# Mutating a minibinder against a glutaredoxin family protein

A histidine, whose ring can both pack against side chains and form hydrogen bonds, sat beside a cysteine at the start of a helix in the binding site. The target was a glutaredoxin family protein from Gammaproteobacteria.

Target sequence: MAAAALQLFSRRGCHLCEDFERALQAWLEVHAPGLALEVIDIDGDEDLRKRYNADVPLLMLGDRLVLQYFFESDRMAQVVRQHV

Starting minibinder: VEHLNSRELLRLTIRLFRENIGYLTPRERRVFRRYLRLVRRKIRDYRREYGGIVSEEEFEAVARHYVKDLYDFLRAMIGKAKARAQ

This is the structural model for those sequences.
Amino acid sequence: MAAAALQLFSRRGCHLCEDFERALQAWLEVHAPGLALEVIDIDGDEDLRKRYNADVPLLMLGDRLVLQYFFESDRMAQVVRQHV
Amino acid sequence: VEHLNSRELLRLTIRLFRENIGYLTPRERRVFRRYLRLVRRKIRDYRREYGGIVSEEEFEAVARHYVKDLYDFLRAMIGKAKARAQ
């Protein structure tokens, strides 16, 4: 497994973010258990909050936008295939 | 906003969307509409599963929390859109 890391920019207490993270974690456990996921709380850093306040949940792989707002398994599969 | 129940807050949220739709891109409009459908589905599903088990007060608190998240999301989206327009 490549040591690529997904970054999920998120906010605690946000139902959209929580639903996204749950779907993402379930998908990764089944389809890509070796792919690391870092969850980044944007409210923990003023610069992140200002930059991403209207943009979460936002899933990145490096500087590549993977998904935003809603989880979609087809896009995830496409991205993971390209980076395995 | 803190004194509005879930139904009143949802009406306010929808009114704010309509009043500010001109600032929003087609994508932002689609995102909001999809999130609104998700919130309505979550509330409906909660009532179906727990409607004979939890009090109406407990149901209202849950529903309000879902609607408040949608409201806050829209406020942030509008804020970004207005900053873009100067």
């Amino acid at each position: 497994m490549a040591a690529a890391a997904l970054q999920l920019f998120s906010r605690r207490g946000c139902h959209l973010c929580e639903d996204f993270e749950r779907a993402l974690q379930a998908w990764l456990e089944v389809h890509a258990p070796g792919l690391a996921l870092e969850v980044i709380d944007i409210d923990g850093d003023e610069d992140l909050r200002k930059r991403y306040n209207a943009d979460v949940p936002l899933l990145m792989l490096g500087d590549r936008l993977v998904l935003q707002y809603f989880f979609e398994s087809d896009r995830m599969a496409q991205v993971v295939r390209q980076h395995v | 906003v803190e004194h509005l129940n879930s139904r009143e807050l949802l009406r306010l949220t929808i009114r704010l969307f309509r009043e500010n739709i001109g600032y929003l891109t087609p994508r932002e409009r689609r995102v909001f509409r999809r999130y609104l459908r998700l919130v309505r589905r979550k509330i409906r599903d909660y009532r179906r599963e727990y409607g004979g088990i939890v009090s109406e007060e407990e149901f209202e608190a849950v529903a309000r929390h879902y609607v408040k998240d949608l409201y806050d999301f829209l406020r942030a989206m509008i804020g970004k859109a207005k900053a873009r327009a100067q």

Every structure and binding outcome here came from computation, not measurement. Each design was made from the best one so far, called the baseline, and compared with it.

## Tyr35Asn

Tyr35, in the binder's second helix, rested against target Leu16. With the mutation Tyr35Asn, predicted affinity fell sharply. No reliable bound arrangement emerged, so the reason could only be inferred: small, polar asparagine probably made a poor partner for leucine.

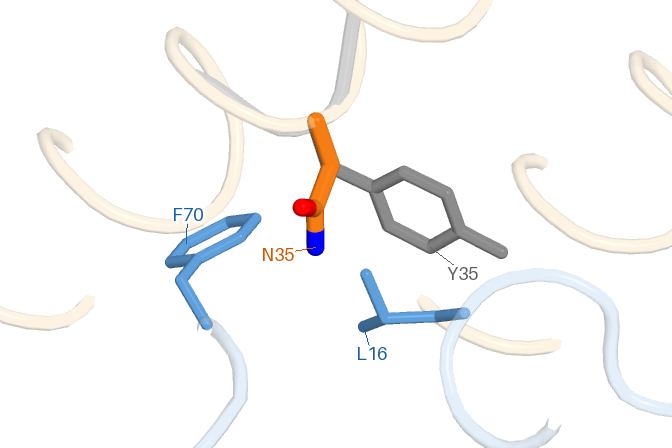
Tyr35Asn laid onto the earlier design's pose, with the old side chain gray, the new one orange, and target Leu16 and Phe70 blue. Only one of the repeated predictions is pictured each time, with dashes for its possible hydrogen bonds; the description keeps to bonds found in a majority of the models.

## Leu38Trp

Leu38, in the binder's second helix, only grazed target Leu16, Asp19 and Phe70. Leu38Trp strengthened the modelled interaction. Tryptophan packed against all three and target His15, suggesting that its broad rings filled space leucine had left open.

Elsewhere, binder His65 gained a hydrogen bond to the backbone of target Gly13, while binder Asp69 and Lys80 lost their packing against target His15 and Ala54, respectively. This design became the baseline.

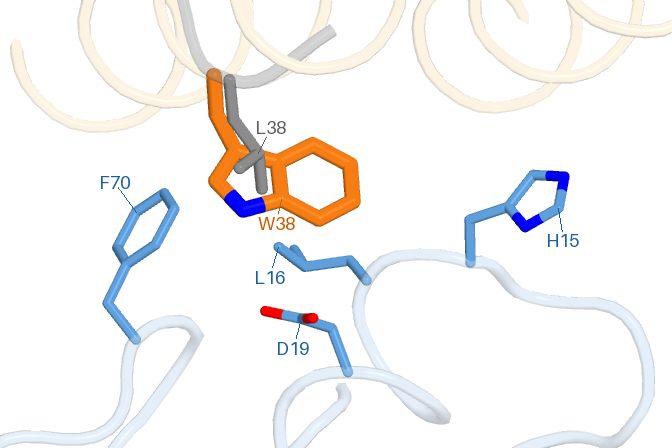
Leu38Trp with target His15, Leu16, Asp19 and Phe70.

## Val31Arg

Val31, also in the binder's second helix, lay against target Tyr69. The binder bearing Val31Arg greatly underperformed the baseline in the prediction. It could not be placed confidently on the target, perhaps because a long, charged side chain fitted poorly where compact valine had been.

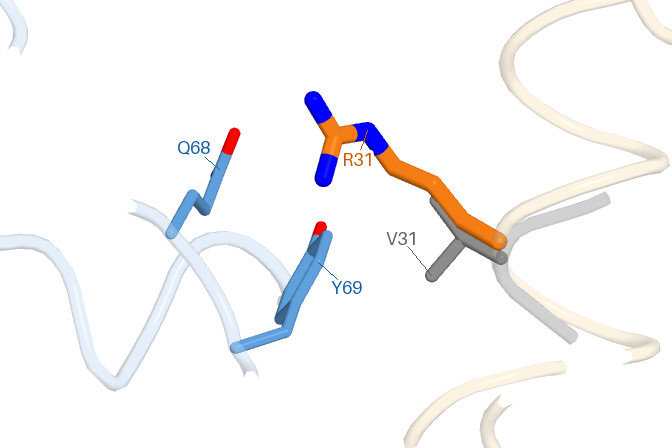
Val31Arg with target Gln68 and Tyr69.

## Val31Glu

Val31Glu put a negative charge in place of the same valine beside target Tyr69. Computationally, this binder bound far less favorably than the baseline, and its placement was again uncertain. Since both charges fared badly, the likelier problem was the loss of a small nonpolar contact.

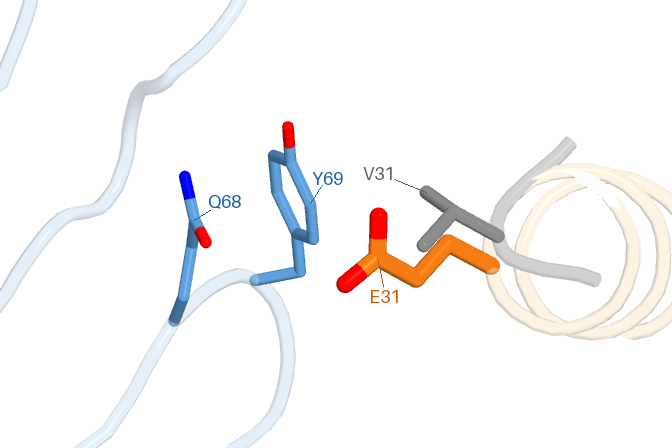
Val31Glu with target Gln68 and Tyr69.

## Phe73Leu

Phe73 met target Tyr69 from the binder's third helix. Judged against the baseline, Phe73Leu conferred greatly diminished predicted binding. Leucine still touched Tyr69, so the contacts alone did not explain the drop, although a flat aromatic ring may have matched the tyrosine better.

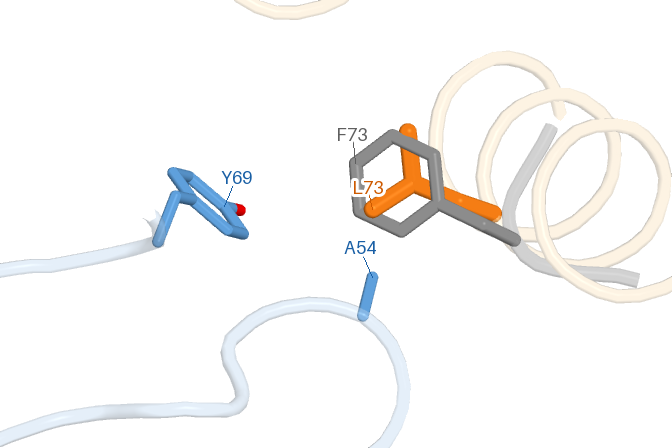
Phe73Leu with target Ala54 and Tyr69.

## His65Ser

His65, in the binder's third helix, packed against target His15 and hydrogen-bonded to both that residue and the backbone of target Gly13. Given His65Ser, binding was expected to improve. Serine kept only the hydrogen bond to His15, so added contacts could not account for the gain. Possibly the smaller side chain made that bond with less crowding. The baseline now carried Trp38 and Ser65.

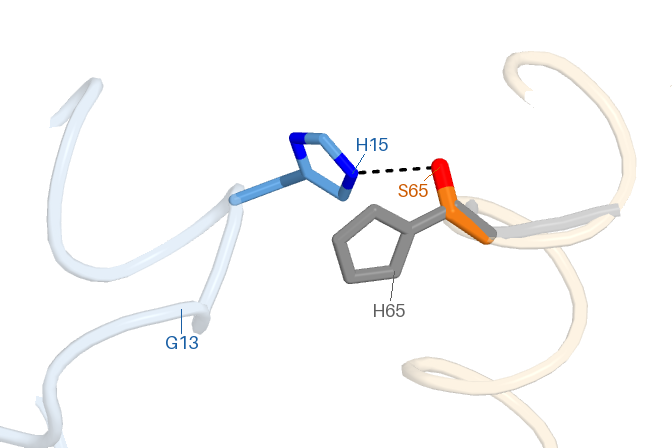
His65Ser with target Gly13 and His15.

## Arg34Asp

Arg34, in the binder's second helix, leaned on target Phe70 and formed a salt bridge with target Glu72. Arg34Asp reversed its charge, and predicted affinity held steady. Aspartate kept the Phe70 contact without the bridge, while binder Phe73 gained contact with target Ala54. The bridge apparently contributed little, or its loss was offset. The mutation was not kept.

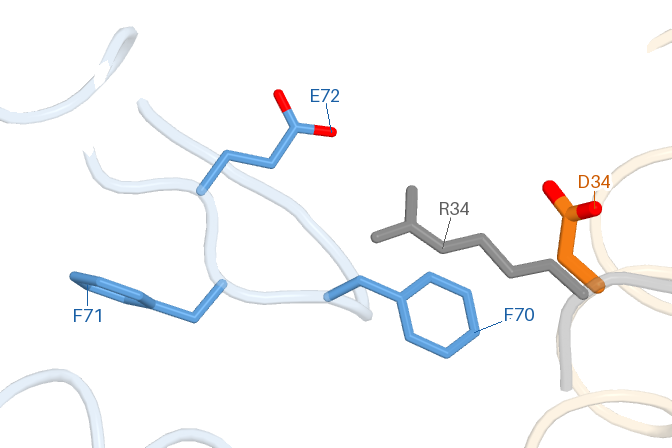
Arg34Asp with target Phe70, Phe71 and Glu72.

## Phe73Ile

Phe73Ile replaced the binder's ring beside target Tyr69 with a branched aliphatic side chain. The mutation weakened the computed interaction. Isoleucine reached both Tyr69 and Ala54 of the target, yet fell short as leucine had, suggesting that hydrophobic contact alone could not replace the ring.

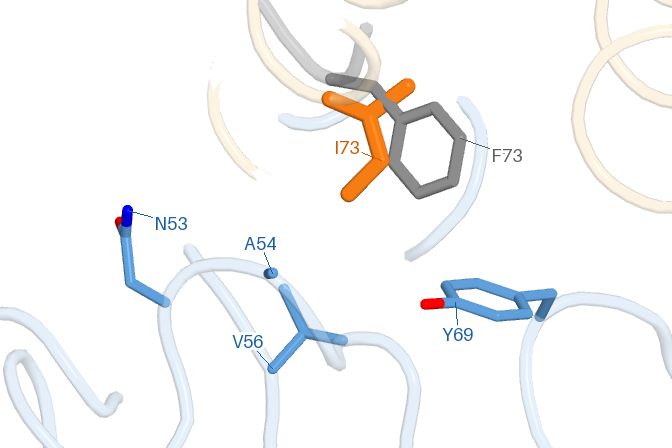
Phe73Ile with target Asn53, Ala54, Val56 and Tyr69.

## Trp38Arg

Binder Trp38 spanned target His15, Leu16, Asp19 and Phe70. The design bearing Trp38Arg was predicted to perform far below the baseline. Arginine traded that packing for a salt bridge with Asp19, and binder Asp69 regained its packing against His15. A charge pair seemed a poor substitute for covering this partly nonpolar patch.

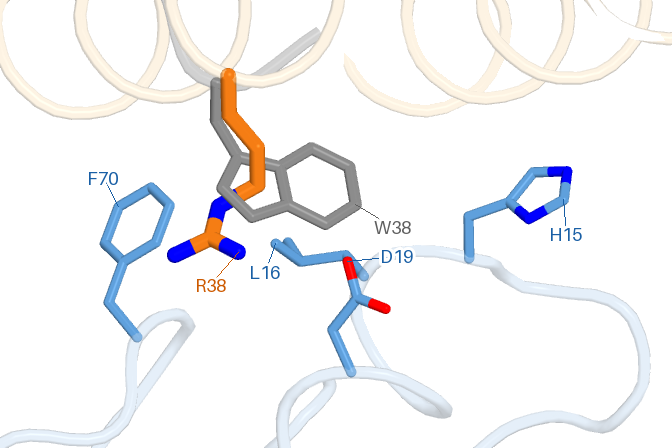
Trp38Arg with target His15, Leu16, Asp19 and Phe70.

## Tyr66His

Tyr66, in the binder's third helix, sat against target His15. Computationally, the binder carrying Tyr66His bound comparably to the baseline. The new histidine preserved the contact, and binder Ser65 now packed against His15 too. Either ring appeared adequate here, and the baseline kept tyrosine.

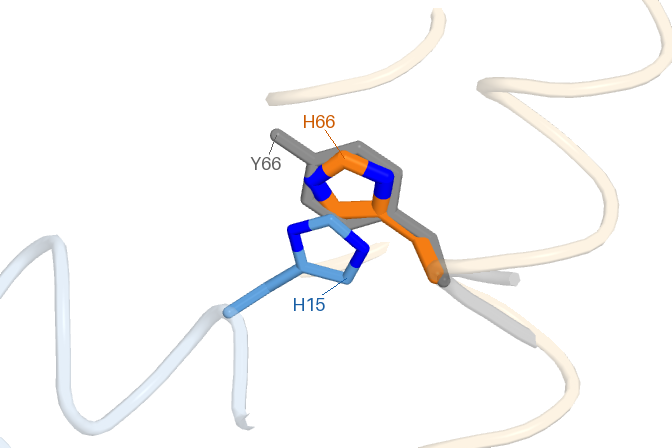
Tyr66His with target His15.

## Phe73Tyr

Phe73Tyr added a hydroxyl to the binder ring that touched target Tyr69. Against the baseline, it conferred essentially no change in predicted binding. Tyrosine maintained the contact, and its contrast with leucine and isoleucine supported a preference for an aromatic residue. Phenylalanine stayed in place.

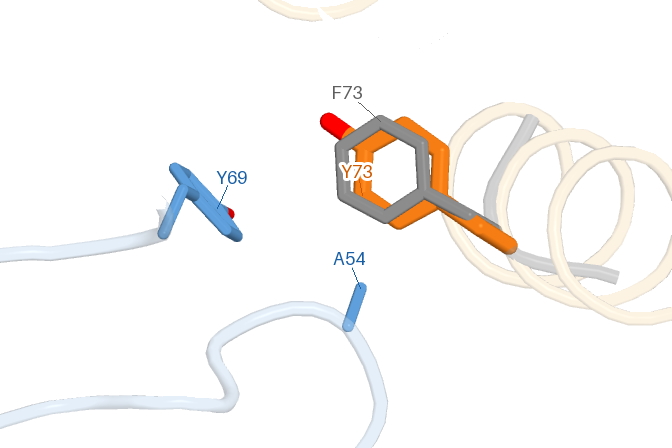
Phe73Tyr with target Ala54 and Tyr69.

## Tyr35Ile

Binder Tyr35 still rested on target Leu16. With Tyr35Ile, expected binding was about the same. Isoleucine touched both Leu16 and Phe70 of the target. Set beside the asparagine result, this suggested that the position needed hydrophobic bulk but not necessarily a ring. The mutation was not carried forward.

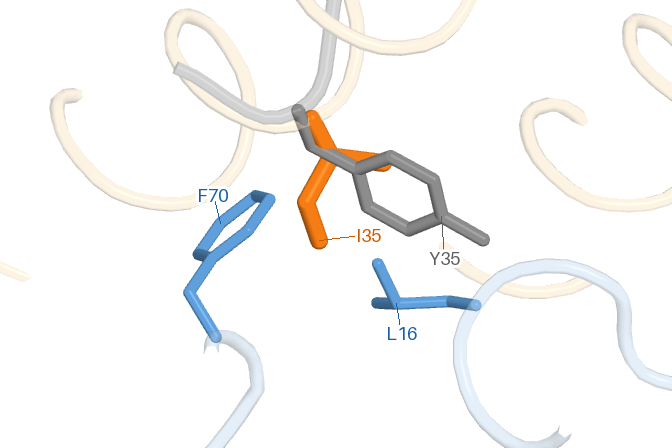
Tyr35Ile with target Leu16 and Phe70.

## Val31Gln

Val31Gln exchanged the binder's valine against target Tyr69 for a neutral, polar residue. Predicted affinity fell. Glutamine still reached Tyr69, but binder Arg27 lost its hydrogen bond to target Gln68. Even without a charge, a longer polar side chain seemed to disturb this part of the interface.

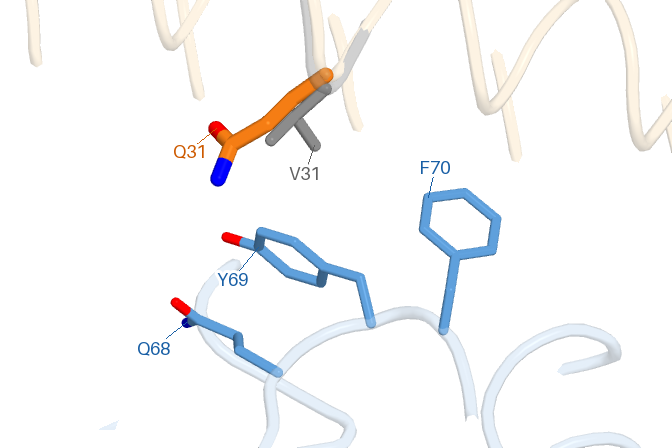
Val31Gln with target Gln68, Tyr69 and Phe70.

## Ala76Leu

Ala76, in the binder's third helix, contacted target Ala54. Ala76Leu left the modelled strength of the interaction much as it was. Leucine retained that contact and extended to target Asn53, so there appeared to be room for bulk but little reward for it. The baseline kept alanine.

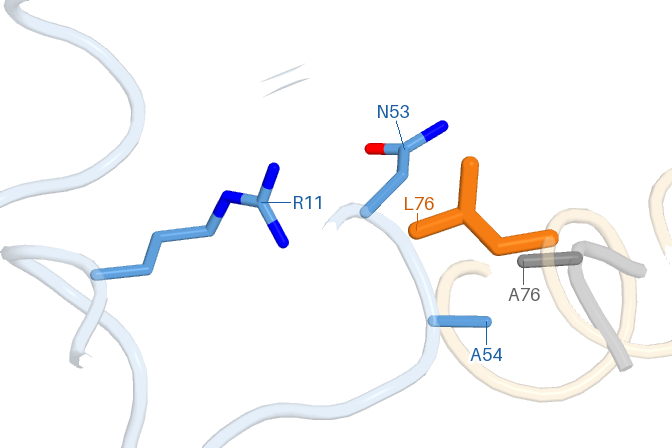
Ala76Leu with target Arg11, Asn53 and Ala54.

## Val31Arg alongside Ser65

Val31Arg again replaced the valine touching target Tyr69, this time in a binder carrying Ser65. The design underperformed the baseline in predicted binding, though by a smaller margin than before. Arginine lay against Tyr69, but binder Arg27 lost its hydrogen bond to target Gln68, and binder Ala76 lost contact with target Ala54. As with glutamine, accommodating a long side chain may have displaced other contacts.

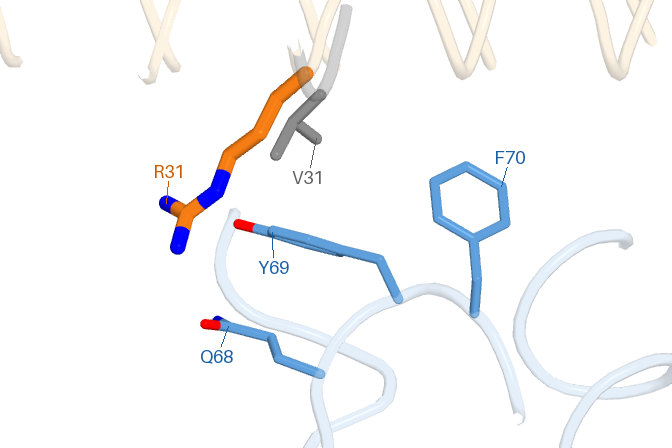
Val31Arg with target Gln68, Tyr69 and Phe70.

## Lys42Arg

Lys42, in the binder's second helix, formed a salt bridge with target Asp19. In the computation, the binder carrying Lys42Arg bound about as well as the baseline. Arginine lost the bridge and sat near the like charge of target Arg22, which suggested that charge pairing mattered little here. Lysine was retained.

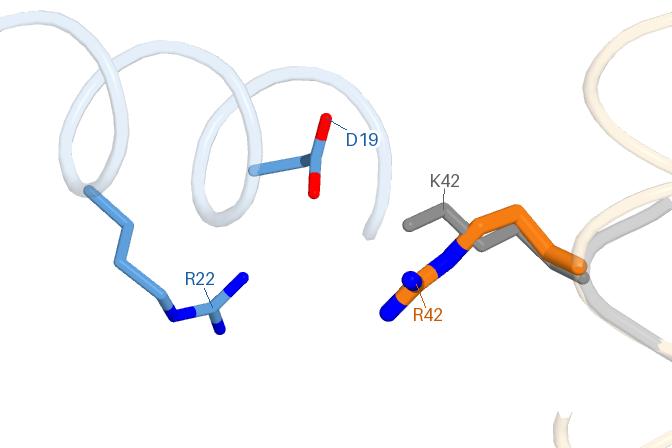
Lys42Arg with target Asp19 and Arg22.

## The final design

The best design overall carried Leu38Trp and His65Ser. It was predicted to bind far better than the starting minibinder, with a confidently modelled interface.

Final sequence: VEHLNSRELLRLTIRLFRENIGYLTPRERRVFRRYLRWVRRKIRDYRREYGGIVSEEEFEAVARSYVKDLYDFLRAMIGKAKARAQ

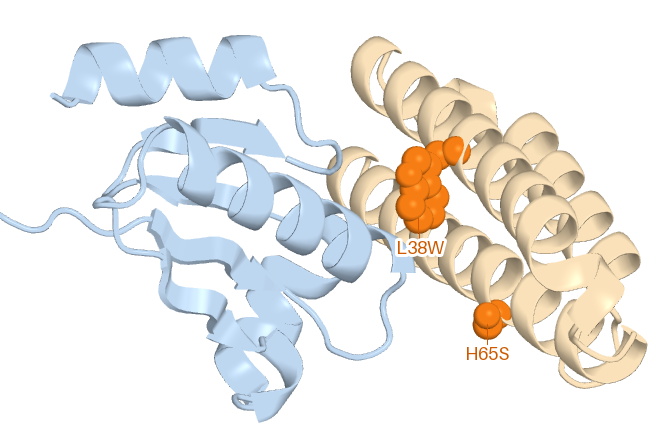
The whole final complex, with the target pale blue, the binder pale orange, and the side chains changed by Leu38Trp and His65Ser as orange spheres.

## What this target wanted from a binder

The predictions favored well-matched packing from the binder's second and third helices. Tryptophan at binder position 38 covered target His15, Leu16, Asp19 and Phe70, supported by hydrophobic tyrosine or isoleucine at 35. Target Tyr69 was best served by compact valine at binder position 31 and an aromatic ring at 73. Around target His15, the favored binder offered a small hydrogen-bonding serine at 65 and a ring at 66.

Binder Arg27, Asp69 and Lys80 made polar contacts with target Gln68, His15 and Asp55, respectively, but were never mutated, so their importance remained untested. The salt bridges from binder positions 34 and 42 each appeared dispensable, and extra bulk at 76 brought no clear gain. The binder changes to avoid, according to the predictions, were long polar or charged residues at 31, asparagine at 35, arginine at 38 and aliphatic replacements for the ring at 73.